# Side-chain requirements for a minibinder against a deoxynucleoside kinase domain

A largely helical surface that mixes aromatic and aliphatic side chains with polar and charged ones poses a chemical problem: a binder must cover the nonpolar groups without stranding the polar ones away from water. The surface here belongs to a deoxynucleoside kinase domain-containing protein from Pancrustacea, and the binder is a 63-residue minibinder that meets it with two helices and a loop.

Target sequence: MASCSRKIKRPFVVSVEGNIGSGKSSFLTHFQSYPGVKIYSEPVEDWCDVGGHNLLALLYSNPEKWSFAFQSTVQLSRLNIILQPTNANIKMIERSLQNNRFCFLEIGKQMGALSPPEYAVLTKWYEWLEKKADIGLDLIVYLRTSPEVAHQRMKNRKRPEENEVPLSYITLVHDCYESWLVGDGQTTPNCPAPVLILDANRSLEEVFQVYEENRDKILGRHKP

Starting binder sequence: SRKRQKLLNLIIFLEGMYRYFKAKYDAVKNSASGDKEEMGVLADLMQMLLDMIPQFEEKVKQQ

In silico complex, binder last:
């Protein structure tokens, strides 16, 4: 009977993307108070406790040994998040399966942390999900920072697993986001969703003003 | 229905991942080193999949 069967609303799905230290948590906290918004933070704590193993720490200590297990865990975690049903109008997630595929898998390949067969398996798994599962995004919000600003904010946050992350790695992540979400100025890389680029180098107060100036786009409310 | 079919496809995907990790676990177990830390991480990934699959199977029954 229809009254016993609740129809899950199709939410407007927003992924907030950006470097380590770009302010993704502050972005989510800012919008958490809005009506109809459900926030899904990156489950870093889960990645630090995979059956009692700190997989994030293992990744840092030996990337070539642990990158495949780590990226598989990330893929499954993000799949679980994107597929969670919600009555909310807007589903707002901190990074995406698409980020895994187009940013961190590419970094893993470039750094040699993923062997060619490991990269192939993870990309084939993503392709299958893209074709067969409902993993689509309606908007990507890219919190664009310089590597230097992002690196300093990361250090100020003082997460133990990130203590020794160098600026060179932050620059590599930055370059990957630029390639994926900005490109060389061309309007249509084969990007999975529209991209709203926000300057996140500004002070926190100025950044919150930018969020408010763009809130209708971010919340999917200005367009039928 | 499309929703039912998408759930079934997802279960097939998760089962495929499970079989992949099981094979890798068995290979490590049968190797000369028997790296227990790697086996432990692989076992935990398999358990995550074993926990997820029944949740989606239940959703299929509700369709």
């Amino acid at each position: 009977m229809a009254s016993c069967s609740r129809k899950i609303k199709r939410p407007f799905v927003v992924s907030v993307e950006g470097n380590i230290g770009s302010g993704k948590s502050s972005f989510l906290t800012h919008f958490q108070s809005y009506p109809g918004v459900k926030i899904y933070s990156e489950p870093v704590e889960d990645w630090c406790d995979v059956g009692g193993h700190n997989l994030l720490a293992l990744l840092y200590s030996n990337p070539e040994k642990w990158s495949f297990a780590f990226q598989s865990t990330v893929q499954l975690s993000r799949l679980n998040i994107i597929l969670q049903p919600t009555n909310a109008n807007i589903k707002m997630i901190e990074r995406s399966l698409q980020n895994n595929r187009f940013c961190f898998l590419e970094i893993g390949k470039q750094m040699g942390a993923l062997s060619p067969p490991e990269y192939a398996v993870l990309t084939k798994w993503y392709e299958w999900l893209e074709k067969k599962a409902d993993i689509g995004l309606d908007l990507i919000v890219y919190l664009r920072t310089s590597p230097e600003v992002a690196h300093q904010r990361m250090k100020n946050r003082k997460r133990p697993e990130e203590n020794e992350v160098p600026l060179s790695y932050i620059t590599l992540v930055h370059d990957c986001y630029e390639s994926w979400l900005v490109g060389d100025g061309q309007t249509t890389p084969n990007c999975p969703a529209p991209v709203l680029i926000l300057d996140a180098n500004r002070s926190l107060e100025e950044v919150f003003q930018v969020y408010e100036e763009n809130r209708d786009k971010i919340l999917g409310r200005h367009k039928p | 229905s499309r929703k039912r079919q998408k759930l079934l496809n997802l279960i097939i995907f998760l089962e495929g991942m499970y079989r992949y990790f099981k094979a890798k676990y068995d290979a490590v177990k049968n190797s000369a080193s028997g790296d227990k830390e790697e086996m432990g991480v692989l076992a935990d990934l398999m358990q995550m999949l074993l926990d997820m699959i029944p949740q989606f199977e239940e959703k299929v029954k509700q369709q």

Nothing is measured in the laboratory, and all structures and effects come from computational prediction. Each mutant is built on and compared with the template, meaning the best design so far, and every mutation is in the binder.

## F13S+E38D

F13, on helix 1, lies against target L79, W125, W128 and L129, while E38, on helix 2, only grazes target K65 and W66. Introducing F13S+E38D is predicted to lower binding sharply. No reliable bound arrangement emerges. Serine probably leaves the hydrophobic patch uncovered, although E38D may also contribute.

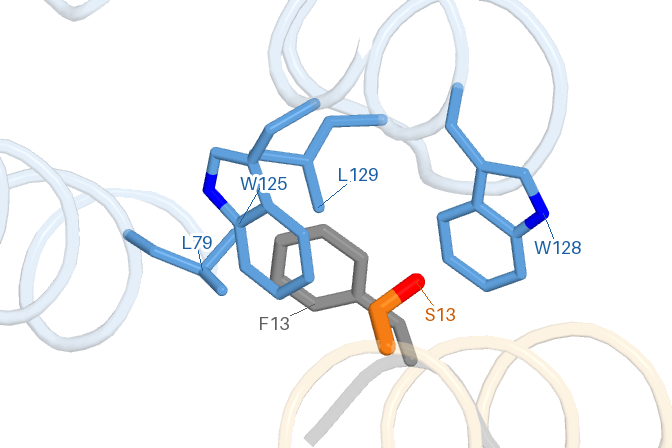
F13S beside target L79, W125, W128 and L129, with the old side chain in gray, the new one in orange and target residues in blue. The close-ups each come from a single predicted structure, whose polar contacts are dashed; the text counts only contacts that most of the models share.

## F13N+D35E

This mutant replaces the same ring and lengthens loop residue D35, which forms a salt bridge with target K65. Its predicted binding trails the template's by a wide margin, and its position on the target is uncertain. Glutamate preserves the charge, so the polar asparagine among leucines and tryptophans is the likelier cause, though neither is tested alone.

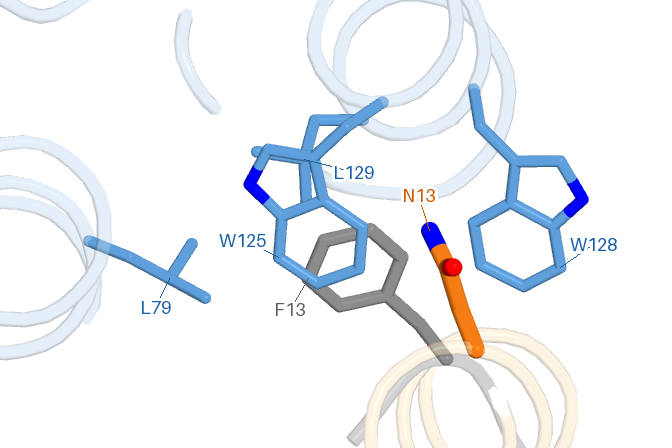
F13N with target L79, W125, W128 and L129.

## M17D

M17, one helical turn from binder F13, rests on target L76 and W125. The computed verdict on M17D is greatly reduced binding. The modelled complex is too uncertain to assign contacts, but burying a short carboxylate against these nonpolar residues would probably carry a heavy desolvation cost.

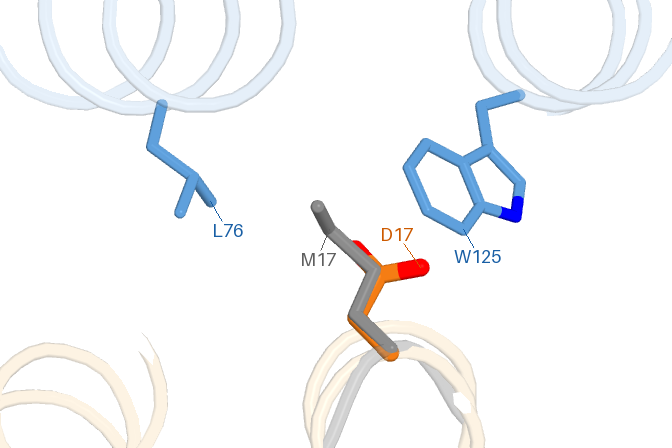
M17D overlaid on the template's pose, with target L76 and W125.

## F13I+E38Y

Isoleucine replaces F13 at the target's leucine and tryptophan cluster, and tyrosine replaces E38 near target K65 and W66. Predicted affinity falls steeply, with no dependable placement of the binder. A β-branched side chain may be a poor substitute for a flat ring despite being hydrophobic, but the tyrosine's share is unknown.

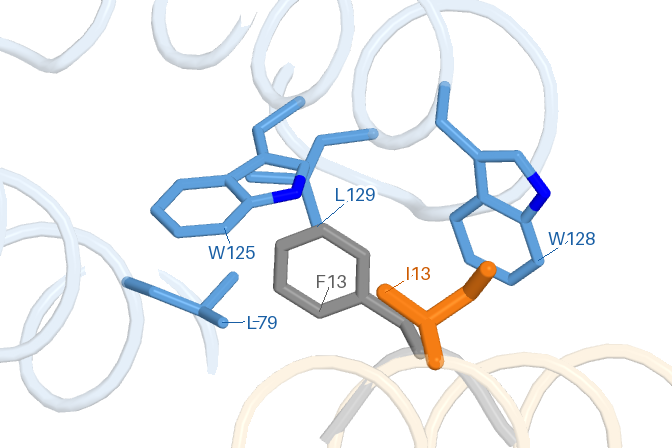
F13I overlaid on the template's pose, with target L79, W125, W128 and L129.

## L10T+L45I

L10, on helix 1, touches target L79 and L83, and L45, on helix 2, touches target A69 and T73. After L10T+L45I, modelled binding improves greatly, and this mutant replaces the starting design as the template.

T10 retains only target L83, and I45 only A69. Elsewhere, binder K6 gains contact with target A133 and D134, and binder N9 forms a hydrogen bond to the backbone of target K132. Replacing the leucines may let the helices settle more favorably, but neither mutation can be credited separately.

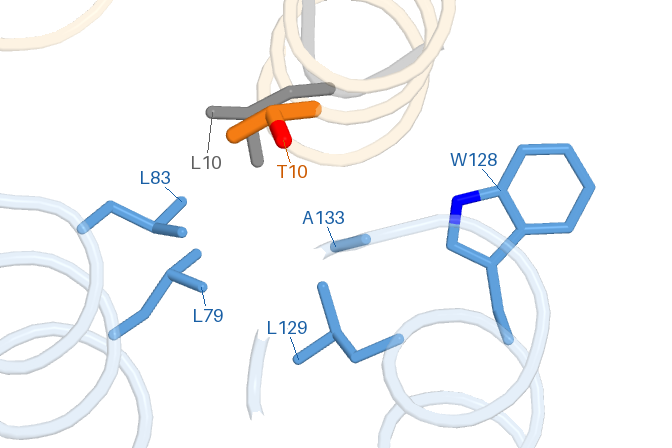
L10T with target L79, L83, W128, L129 and A133.

## F13L+L14R

F13 still sits in its hydrophobic cluster, and the adjacent L14 just brushes target L76 and L79. Introducing F13L+L14R is expected to weaken binding severely. The binder has no well-defined position on the target. Both the loss of the ring and a new charge beside the target's leucines are plausible causes.

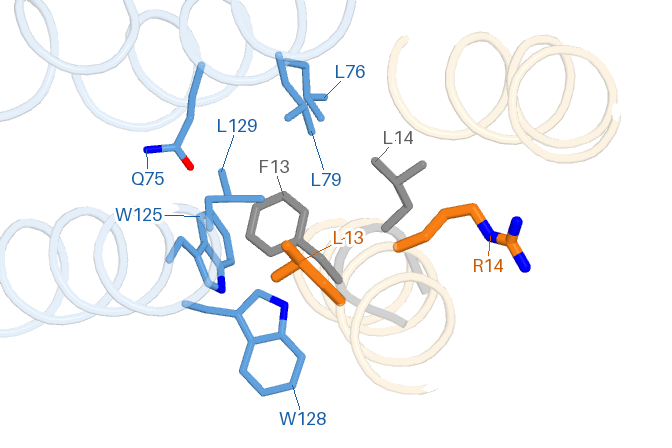
F13L+L14R overlaid on the template's pose, with target Q75, L76, L79, W125, W128 and L129.

## K6E+F13Y

This pair reverses the charge of K6, which touches target A133 and D134, and adds a hydroxyl to F13 in the hydrophobic cluster. Computed binding falls far short of the template's.

Y13 keeps the phenylalanine's partners and adds a hydrogen bond to target Q75, while E6 retains target A133 but loses D134. Binder T10 also loses target L83, and binder M48 loses target T73. Repulsion from D134 or displacement by the hydroxyl could outweigh the new hydrogen bond.

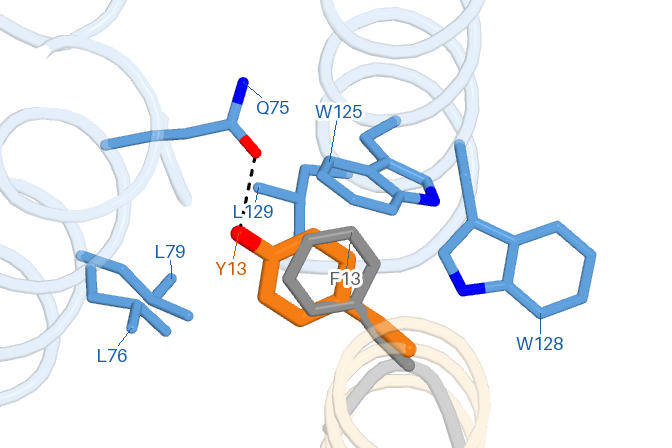
F13Y with target Q75, L76, L79, W125, W128 and L129.

## D35Q+M48L

D35 pairs with target K65, and M48, on helix 2, spans target T73 and L76. The predicted verdict on D35Q+M48L is much weaker binding.

Q35 offers K65 a hydrogen bond in place of the salt bridge, and L48 reaches only L76. Binder M17 loses target S72, and binder D44 loses its hydrogen bond to target H53. Weaker electrostatic attraction and leucine's shorter reach may both matter.

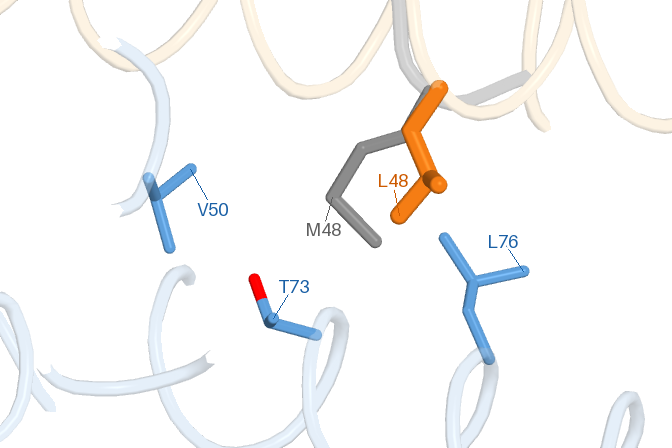
M48L with target V50, T73 and L76.

## F13L

Here the only change is to F13, the ring against target L79, W125, W128 and L129. Predicted affinity is sharply down, and no trustworthy complex results. Because leucine is also nonpolar, this single mutation suggests that the site favors the size and flat aromatic face of phenylalanine.

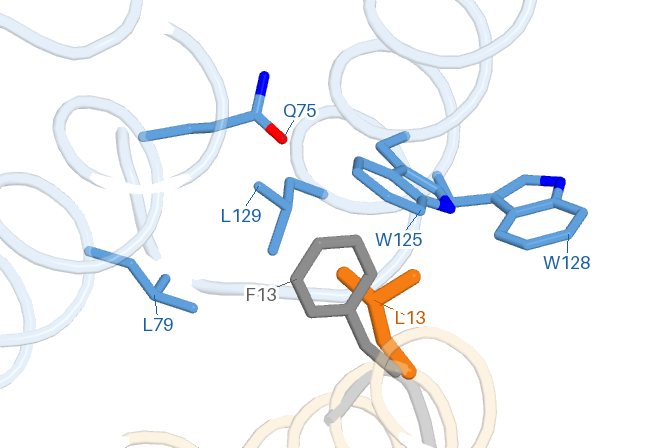
F13L with target Q75, L79, W125, W128 and L129.

## N9V+D44M

N9, on helix 1, touches target K132 and hydrogen-bonds to its backbone. D44, on helix 2, lies against target loop residues V50 and G51 and hydrogen-bonds to H53. After N9V+D44M, modelled binding deteriorates greatly.

V9 contacts target W128 and K132, and M44 stays against V50 and G51, but both hydrogen bonds are gone. Binder E37 gains target L58, while binder M17 and Y20 lose target S72 and V121, respectively. The missing polar contacts or a poor fit of the new side chains could be responsible.

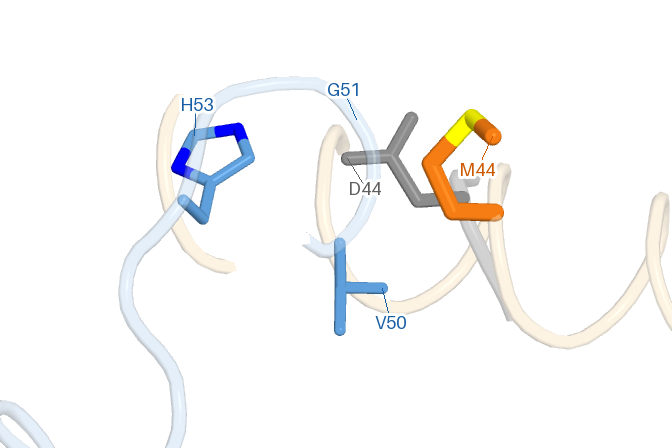
D44M with target V50, G51 and H53.

## I12E+F21H

On helix 1, I12 leans on target W128, and F21 meets target F68, S72 and W125. Introducing I12E+F21H is predicted to lower binding. E12 still touches W128, H21 keeps only W125, and binder K6 loses target A133. Both mutations bring more polar groups against aromatic surface, which probably weakens hydrophobic packing.

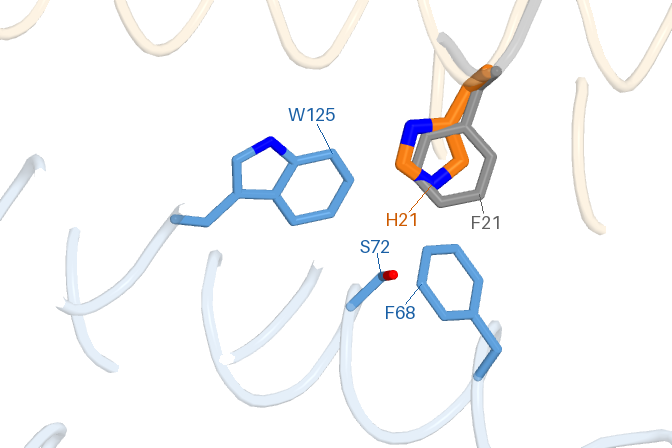
F21H with target F68, S72 and W125.

## N9M+D44N

These mutations again replace N9 and D44, the hydrogen-bond partners of target K132 and H53. The mutant's predicted binding trails that of the template.

M9 touches target W128 and K132 without a hydrogen bond. N44 remains on target V50 and G51 and bonds to the G51 backbone instead of H53. Binder K24 and E37 gain target F68 and L58, respectively, while binder K6 and M17 lose A133 and S72. As with valine, extra nonpolar contact at position 9 may not repay the lost bond, although the effect is not isolated.

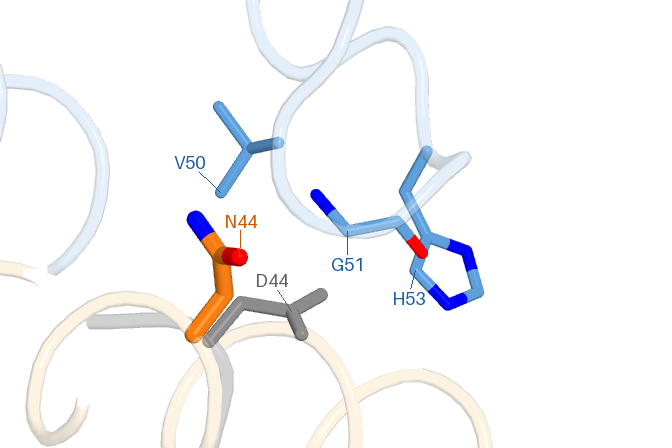
D44N with target V50, G51 and H53.

## K59Q

K59, near the end of helix 2, makes only glancing contact with target L83, Q84 and P85. The computed verdict on K59Q is improved binding, and the mutation joins the template. Q59 rests against P85, perhaps because a neutral amide is easier than a charged amine to place beside the proline ring.

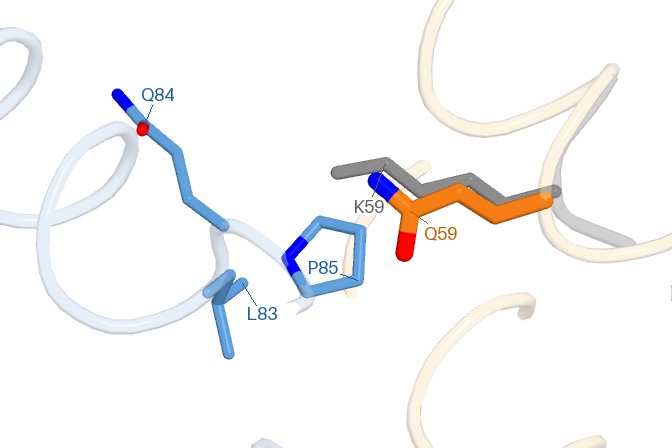
K59Q with target L83, Q84 and P85.

## F13L+F21H

This mutant changes F13 and F21, the binder phenylalanines that share target W125. Predicted affinity is down.

L13 keeps target W125, W128 and L129 but loses L79, while H21 touches target F68 and W125 and hydrogen-bonds to S72. Binder N9 gains a backbone hydrogen bond to target W128, and binder T10 and K24 gain L79 and F68, respectively. Binder M17 and M48 lose target S72 and T73. The additions apparently fail to replace the phenyl rings. The contacts do not explain why the loss is milder than for F13L alone on the previous template.

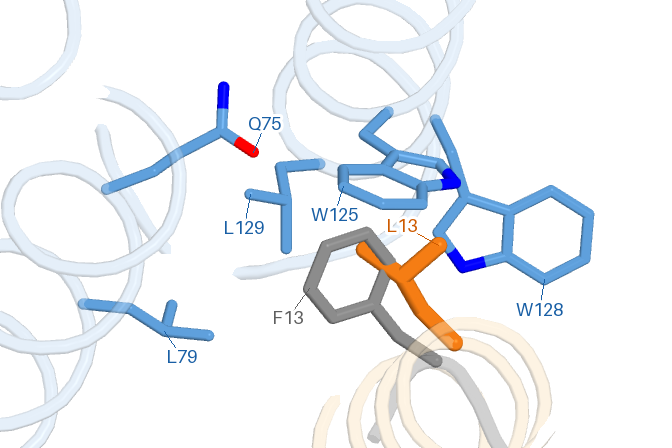
F13L with target Q75, L79, W125, W128 and L129.

## K6Q

K6, early in helix 1, lies against target loop residues A133 and D134. After K6Q, modelled binding remains comparable, and the template keeps its lysine. Q6 touches the same residues, suggesting that a positive charge is dispensable here.

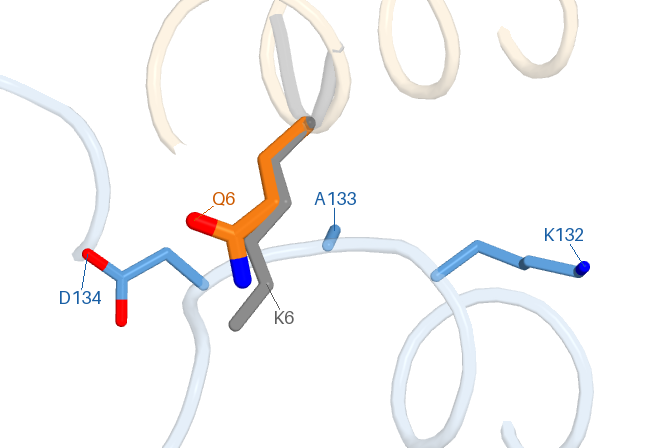
K6Q with target K132, A133 and D134.

## F21I+E38D

F21 contacts target F68, S72 and W125, and in this template E38 rests on target W66. Introducing F21I+E38D is predicted to lower binding substantially. I21 scarcely reaches F68 and W125, and D38 only skims W66, although binder K24 gains target F68. Both replacements seem too short, and this pair cannot apportion the loss.

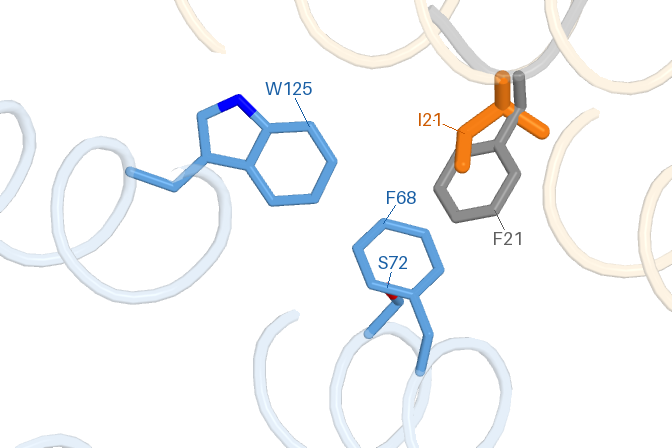
F21I with target F68, S72 and W125.

## E38D

This mutation alone shortens E38, the side chain against target W66, by one methylene group. Computed binding lags far behind the template's. D38 makes only marginal contact with target K65 and W66. Since the charge is unchanged, reach probably matters, and E38D could account for much of the preceding mutant's loss.

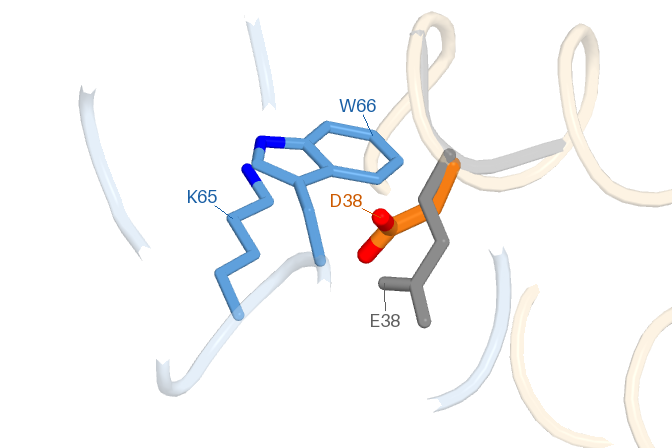
E38D with target K65 and W66.

## D44G+L49I

D44 touches target V50 and G51 and hydrogen-bonds to H53, while L49, further along helix 2, touches target L76. The predicted verdict on D44G+L49I is improved binding, and both mutations are carried forward.

G44 has little contact with the target loop, I49 keeps L76, and binder M52 gains target L79. The H53 hydrogen bond therefore appears dispensable in this context. Removing the carboxylate or reshaping position 49 may let helix 2 fit more closely.

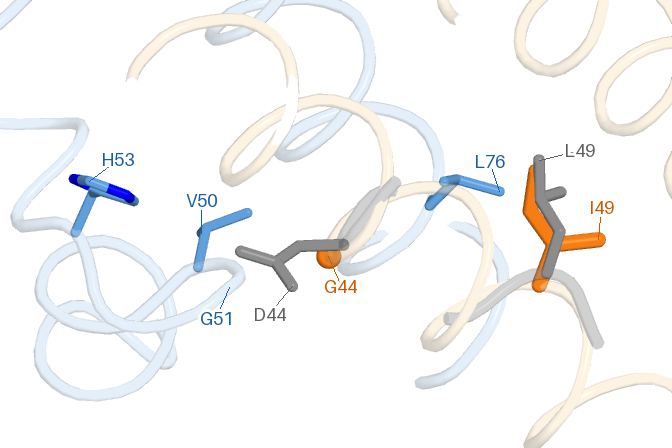
D44G+L49I with target V50, G51, H53 and L76.

## L10T+D44G+L45I+L49I+K59Q

The best design overall carries these five mutations. Its interface is modelled with confidence, and its predicted binding far surpasses that of the starting design.

Final binder sequence: SRKRQKLLNTIIFLEGMYRYFKAKYDAVKNSASGDKEEMGVLAGIMQMILDMIPQFEEQVKQQ

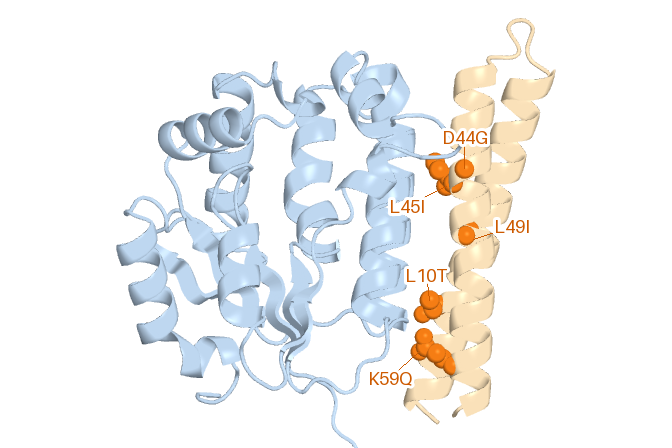
The final complex, with the target in pale blue, the binder in pale orange and side chains that differ from the start as orange spheres.

## What the target asks of a binder

The predictions favor a hydrophobic face on helix 1, with F13, M17, Y20 and F21 gathered around target W125. The evidence is strongest for phenylalanine at position 13, where every mutant carrying a replacement fares worse. Methionine is preferred to aspartate at 17, and support for phenylalanine at 21 comes only from paired mutations.

On helix 2, the favored design places nonpolar V41, I45, M48, I49, M52 and F56 against the target, with a glutamate at 38 long enough to reach target W66. Its polar contacts include binder N9 to the target K132 backbone and binder D35 to target K65, though neither is tested in isolation. The predictions also favor glutamine at 59, T10 together with I45, and G44 together with I49, while position 6 accepts lysine or glutamine.

They disfavor putting charge into the hydrophobic face, shortening E38, and trading close aromatic packing for an extra hydrogen bond.